Interface edits in a minibinder against an Actinomycetes DUF1330 domain-containing protein

The site on this DUF1330 domain-containing protein posed a problem of mixed chemistry: a binder had to cover nonpolar side chains on a helix and neighbouring strands while accommodating the polar and charged groups around them.

Target sequence: MPAYVIVNVDVLDEEAALAYASVAQKSILSHGGRYLVAGSTPEPVEGTWDSSRFVVIEFPDMDRIREWYDSPEYRRAREIREGKVRVGMLFVEGAPPEGFSLPAQDPSGGPRAEPRPERGEGRPAPKSC

Starting binder, 63 residues: NNEPIDFDAMEKFPKSILRKLRAGKIPREALEREFLAERDRQGRLNSNAYPAYQYYYNILFRQ

The predicted pose of the binder on its target:
């Protein structure tokens, strides 16, 4: 299951933000992360939101995110941002990727004459997502 | 589009643009165009470089 790092970034020191981004981006890309949102300012629509810059990074799964976060490479980035770049950070598991499908459910017989509950059908039958 | 990302260039280029912005000798708009051109060039070499450079662009030129 793909997973996402969702980050809200408040830049307090521009030079430190560039230095942090350099080390952070290298760590992310080296650990299989891919940017989906690259520090743009969100438009709040409903509810209370922090309107600081947003970052969204896709990883192959939650375990890869934890590996990255605890990596020596990202620990160096965290040291650079301390007191200089404020972040709020969430890890969240995503939906199945495009092309993911459950095993096809074998039809129990020919076409049904009328709509009614499947007899003996015990599994979902999607061919693709 | 699968060239290895040049992380040394990715670190040094935004710093050079910040120095030039602070020096005030080159118009901001020209530096912005230079940055976007480099983002596009690097993105053609590796598509994952594009959003990485975009993040620096947003820090330097957008609020």
């Amino acid at each position: 299951m793909p997973a996402y790092v969702i980050v809200n970034v408040d830049v307090l020191d521009e030079e430190a933000a560039l230095a942090y981004a350099s080390v952070a981006q290298k760590s992310i890309l080296s650990h299989g992360g891919r940017y989906l949102v690259a520090g743009s300012t969100p438009e709040p629509v409903e509810g209370t939101w922090d309107s600081s810059r947003f970052v969204v990074i896709e990883f192959p799964d939650m375990d890869r995110i934890r590996e990255w976060y605890d990596s020596p490479e990202y620990r160096r980035a965290r040291e650079i941002r301390e007191g200089k770049v404020r972040v709020g950070m969430l890890f969240v598991e995503g939906a199945p990727p495009e092309g993911f499908s459950l095993p096809a459910q074998d039809p129990s017989g020919g076409p049904r004459a009328e709509p009614r509950p499947e007899r003996g059908e015990g599994r979902p039958a999607p061919k693709s997502c | 589009n699968n060239e290895p990302i040049d992380f040394d260039a990715m670190e040094k280029f935004p710093k050079s643009i910040l120095r030039k912005l602070r020096a005030g000798k080159i118009p901001r708009e020209a530096l912005e165009r230079e940055f976007l051109a480099e983002r596009d060039r690097q993105g053609r070499l590796n598509s994952n470089a594009y959003p990485a450079y975009q993040y620096y662009y947003n820090i330097l030129f957008r609020q």

All structures and effects on binding were computational judgements, not measurements. The binder met the site mainly through helices 1 and 3. Each candidate was made from, and compared with, the best design so far, called the parent.

(1) Once F to A at position 7 and N to V at position 48 were made, the predicted interaction was undermined. In helix 1, binder F7 had rested against target K26 and L29, whereas alanine only grazed K26. In helix 3, binder V48 settled against target L29. Losing the ring may have outweighed that gain, but the edits were not separated. Neither was kept.

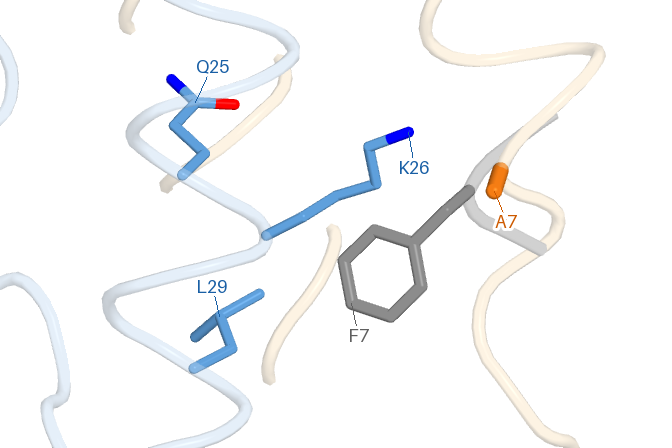
F to A at position 7 near target Q25, K26 and L29, with the old side chain gray, the new one orange and target residues blue. In every panel, a dashed line is a polar contact in that particular model; the text follows the consensus of the predictions, so the two can differ.

(2) After E to K at position 11, the binder was predicted to hold the target about as tightly as the parent did. Both side chains lay against target S22, suggesting that charge mattered little at this helix 1 position. Glutamate stayed.

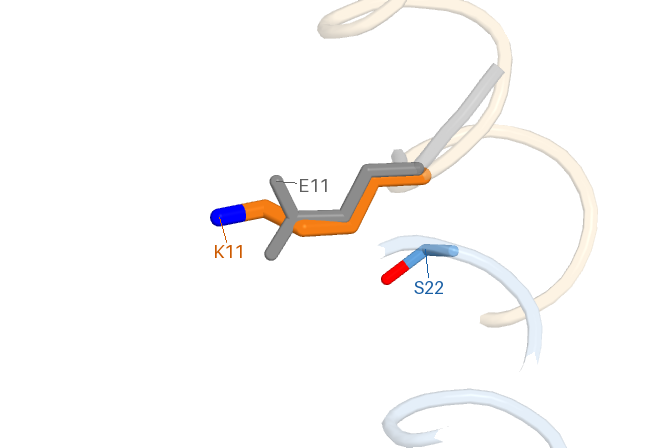
E to K at position 11, beside target S22.

(3) For A to L at position 52, computed binding was higher. This helix 3 residue kept its backbone hydrogen bond to target Q25 and added packing against target Q25 and Y35. Leucine probably covered surface that alanine's methyl group could not reach. This candidate became the parent.

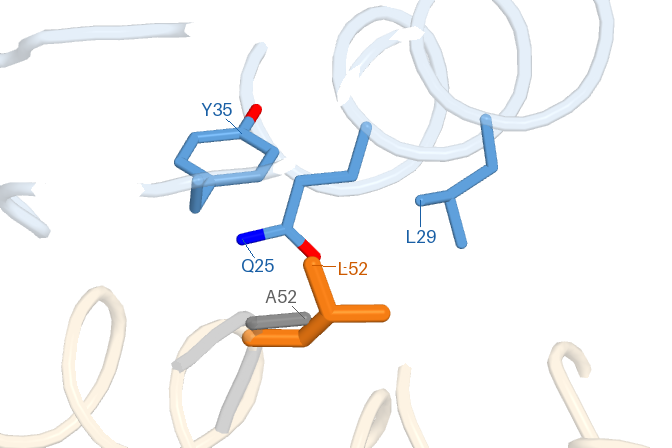
A to L at position 52, with target Q25, L29 and Y35.

(4) With I to Y at position 59 in place, the binder was expected to bind far worse. In helix 3, isoleucine had touched target A17 and L18; tyrosine met target V11, E14 and L18, while binder L60 lost contact with target L18. The ring may have been too bulky to fit without disturbing its neighbours. The parent stood.

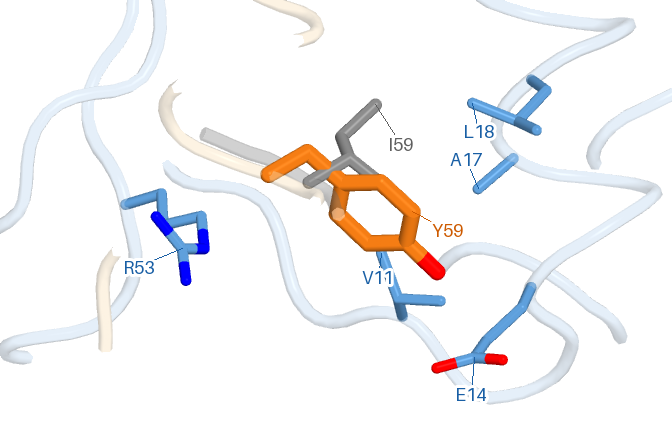
I to Y at position 59, with target V11, E14, A17 and L18.

(5) For predicted binding, E to I at position 11 together with I to R at position 59 was severely detrimental. The binder could not be placed reliably, so no new contacts could be read. A charge forced against nonpolar target A17 and L18 was one possible cause, although this pair could not establish it. Both edits were dropped.

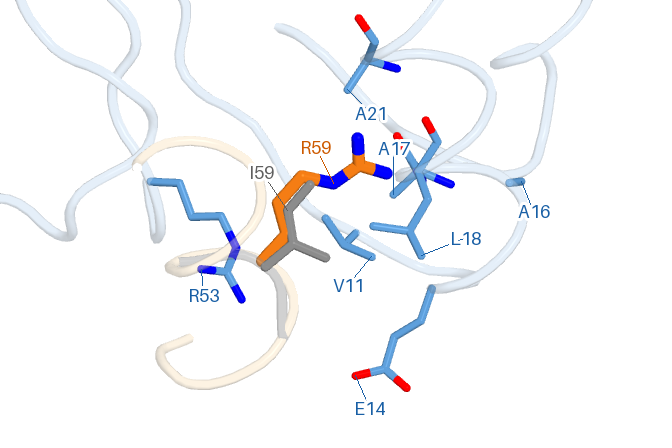
I to R at position 59, laid onto the parent's pose near target E14, A17, L18 and R53.

(6) Once L to W at position 60 was made, the modelled interaction was greatly weakened. Tryptophan still met target L18 from helix 3, but binder P14 and L18 both lost that residue, and binder I59 lost target A17. The large indole seemed to disrupt the surrounding packing, and leucine was retained.

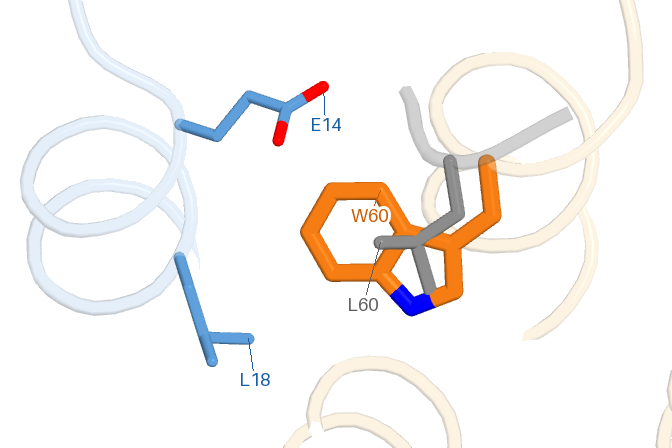
L to W at position 60, with target E14 and L18.

(7) After F to Y at position 7, the predicted hold on the target was about as tight as the parent's. Tyrosine stayed against target K26 but left target L29, suggesting that either ring served and that the latter contact was dispensable. The parent was unchanged.

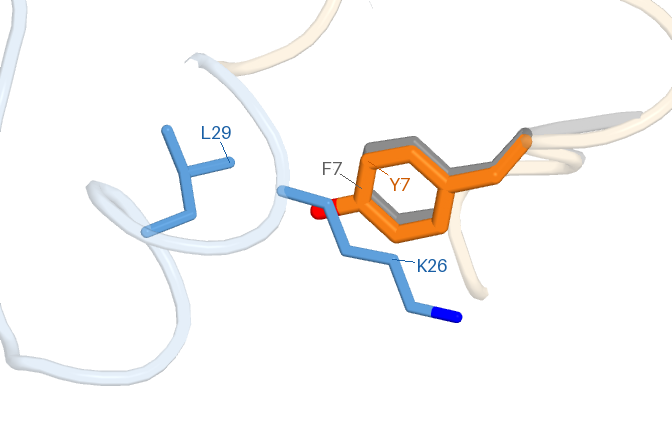
F to Y at position 7, with target K26 and L29.

(8) For L to V at position 60, predicted binding was lower. Valine still touched target L18, and binder Y56 gained a hydrogen bond to target Q25, so the contacts did not explain the decline. Taken with tryptophan, the result suggested a preference for leucine's size and shape; valine also tends to favour helices less. The edit was discarded.

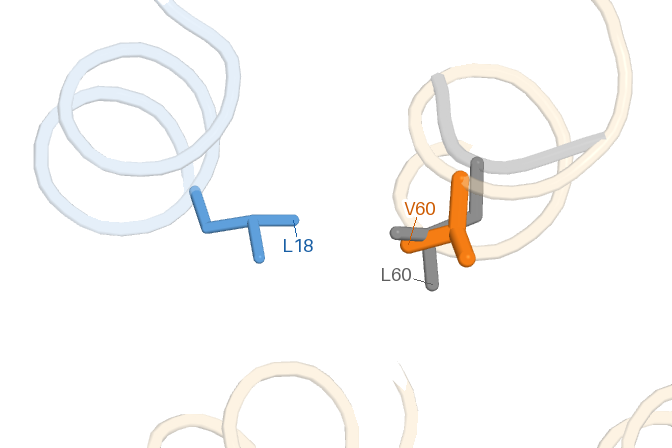
L to V at position 60, beside target L18.

(9) With Y to W at position 56 in place, the binder was expected to bind worse. Both rings reached from helix 3 to target L18, A21 and Q25. Tryptophan exchanged tyrosine's hydrogen bond to the target S22 backbone for packing there and a hydrogen bond to target Q25. Its extra bulk may have fitted poorly against the target helix. Tyrosine stayed.

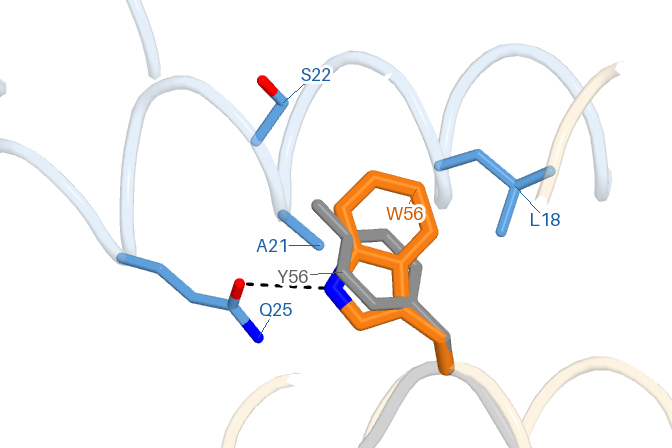
Y to W at position 56, with target L18, A21, S22 and Q25.

(10) For computed binding, R to E at position 22 was roughly neutral. Arginine in helix 1 had formed salt bridges with target E14 and E15, whereas glutamate made no lasting contact. Such ion pairs may have contributed little because water competes for charged groups. The edit was not kept.

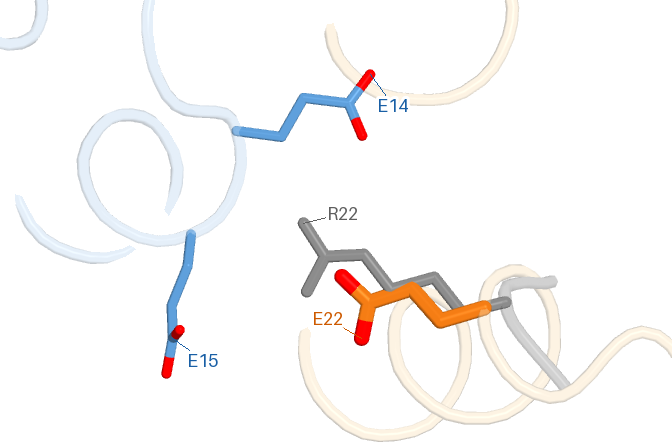
R to E at position 22, with target E14 and E15.

(11) Once N to K at position 48 and Y to H at position 56 were made, the predicted interaction was strengthened. Neither residue at binder position 48 touched the target consistently. Histidine stayed against target L18 and A21, packed against target S22, and hydrogen-bonded to target Q25 instead of the S22 backbone. Binder M10 reached target Q25, and binder L52 replaced F7 against target L29. Since tryptophan had also bonded to target Q25, histidine's compactness may have mattered, but neither edit could be credited alone. Both were carried forward.

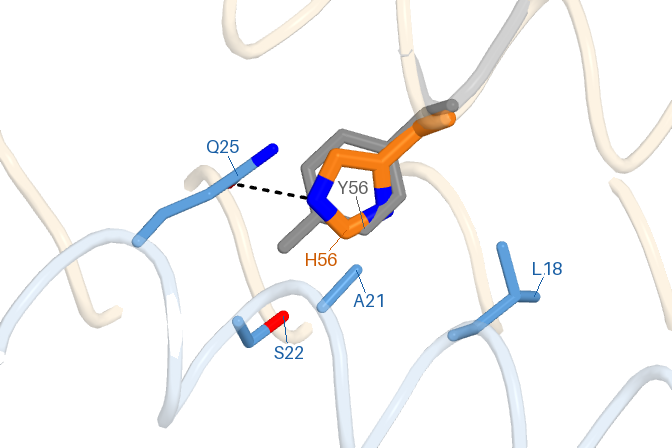
Y to H at position 56, with target L18, A21, S22 and Q25.

(12) After I to R at position 59, the binder was predicted to hold the target far more loosely than the parent did. No dependable bound arrangement emerged. Here arginine alone sufficed for the loss, supporting the inference that a long, charged side chain did not suit isoleucine's place against target A17 and L18. The parent stood.

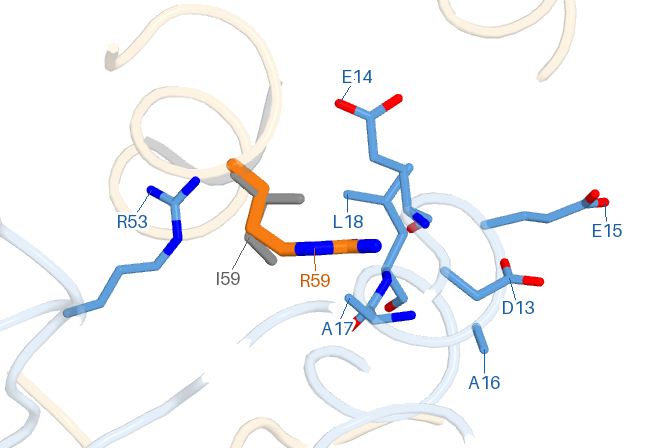
I to R at position 59, overlaid on the parent's pose near target E14, A17, L18 and R53.

(13) For R to K at position 22, modelled binding was steady. Arginine's salt bridge with target E15 gave way to a glancing contact, again implying that this pairing added little. Arginine remained.

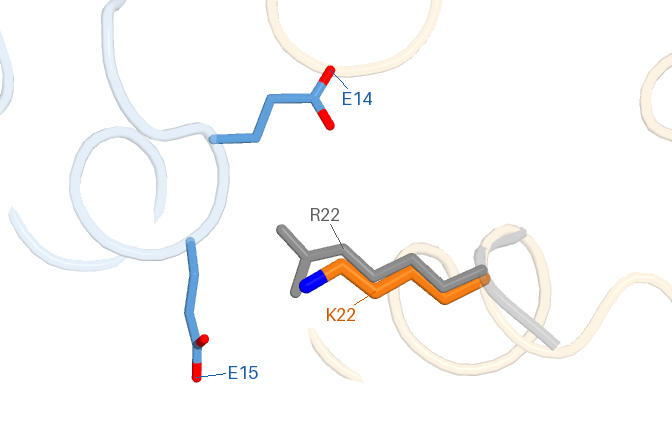
R to K at position 22, with target E14 and E15.

(14) With L to K at position 52 in place, the binder was expected to bind much worse. Lysine preserved the backbone hydrogen bond to target Q25 and the packing against target Q25 and Y35, but lost target L29, which binder F7 regained. Binder M10 also left target Q25. A charged tip probably suited this largely nonpolar patch poorly. Leucine was kept.

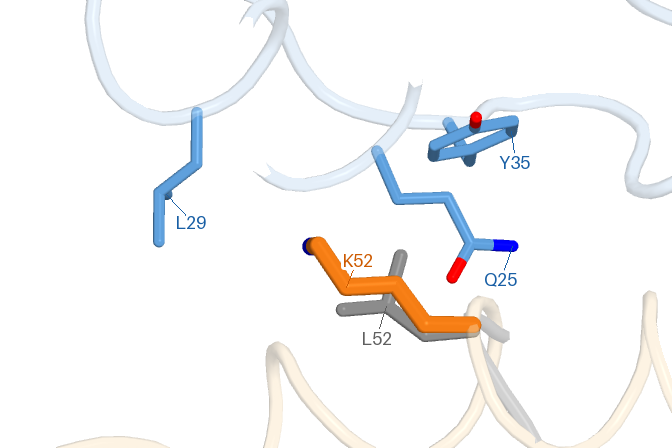
L to K at position 52, with target Q25, L29 and Y35.

(15) For predicted binding, L to V at position 18 together with L to A at position 52 was strongly detrimental. Binder L18 in helix 1 had contacted target E14, E15 and L18, and binder L52 had covered target Q25, L29 and Y35. The new complex was too uncertain to interpret. Undoing the earlier gain at position 52 probably contributed, while valine's share remained unknown. Neither edit was retained.

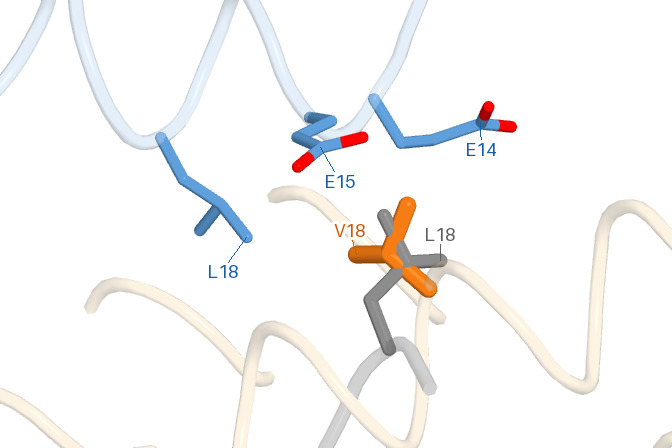
L to V at binder position 18, with target E14, E15 and L18.

(16) Once P to S at position 14 was made, the computed interaction was strengthened. Serine touched target L18 as proline had, but other helix 1 contacts shifted. Binder F7 gained a backbone hydrogen bond to target S22 and packing against target Q25, and binder E11 reached target A19. Binder M10 lost target Q25, and binder R22 lost its salt bridge to target E15. Removing proline's backbone constraint may have let the helix reseat. This candidate became the parent.

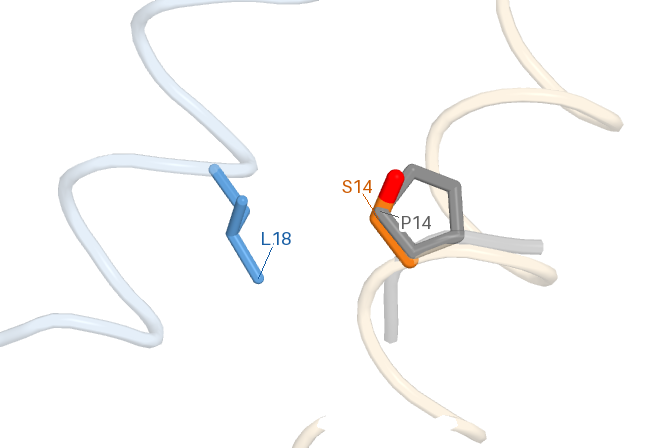
P to S at position 14, beside target L18.

(17) After I to V at position 59, the binder was predicted to hold on about as tightly as the parent did. Valine kept contact with target L18 but not A17, suggesting that a smaller aliphatic residue was tolerated where bulk or charge was not. Isoleucine stayed.

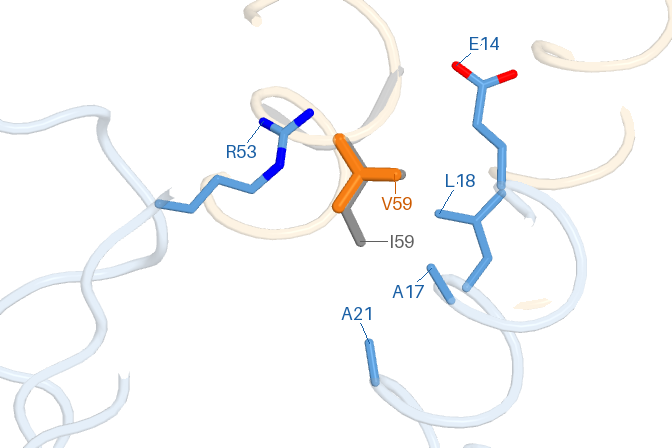
I to V at position 59, with target A17, L18 and A21.

The best design was candidate 16, predicted to bind far better than the start. It carried P to S at position 14, N to K at position 48, A to L at position 52 and Y to H at position 56.

Final sequence: NNEPIDFDAMEKFSKSILRKLRAGKIPREALEREFLAERDRQGRLNSKAYPLYQYHYNILFRQ

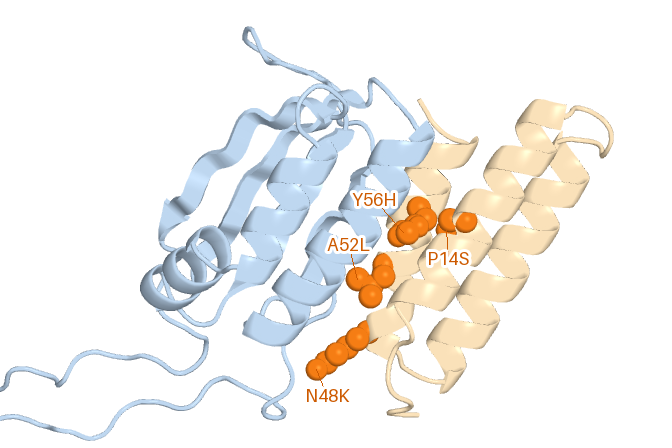
The final complex, with the target pale blue, the binder pale orange and side chains that differ from the start as orange spheres.

Overall, the predictions favoured medium-sized aliphatic side chains on binder helix 3: leucine at position 52 against target Q25, L29 and Y35, and isoleucine or valine at 59 and leucine at 60 against target L18. Histidine at 56, hydrogen-bonded to target Q25, was favoured in combination with lysine at 48. Binder Y55 packed against target A21, A38, G39 and V55, and binder N58 and R62 made backbone-mediated hydrogen bonds to the target strands, although these positions were never varied.

On binder helix 1, the predictions favoured serine over proline at 14, accepted phenylalanine or tyrosine at 7, and were largely indifferent to charge at 11 and 22. The clearest things to avoid, by the same predictions, were positive charge at binder positions 52 and 59 and large aromatic rings at 59 and 60.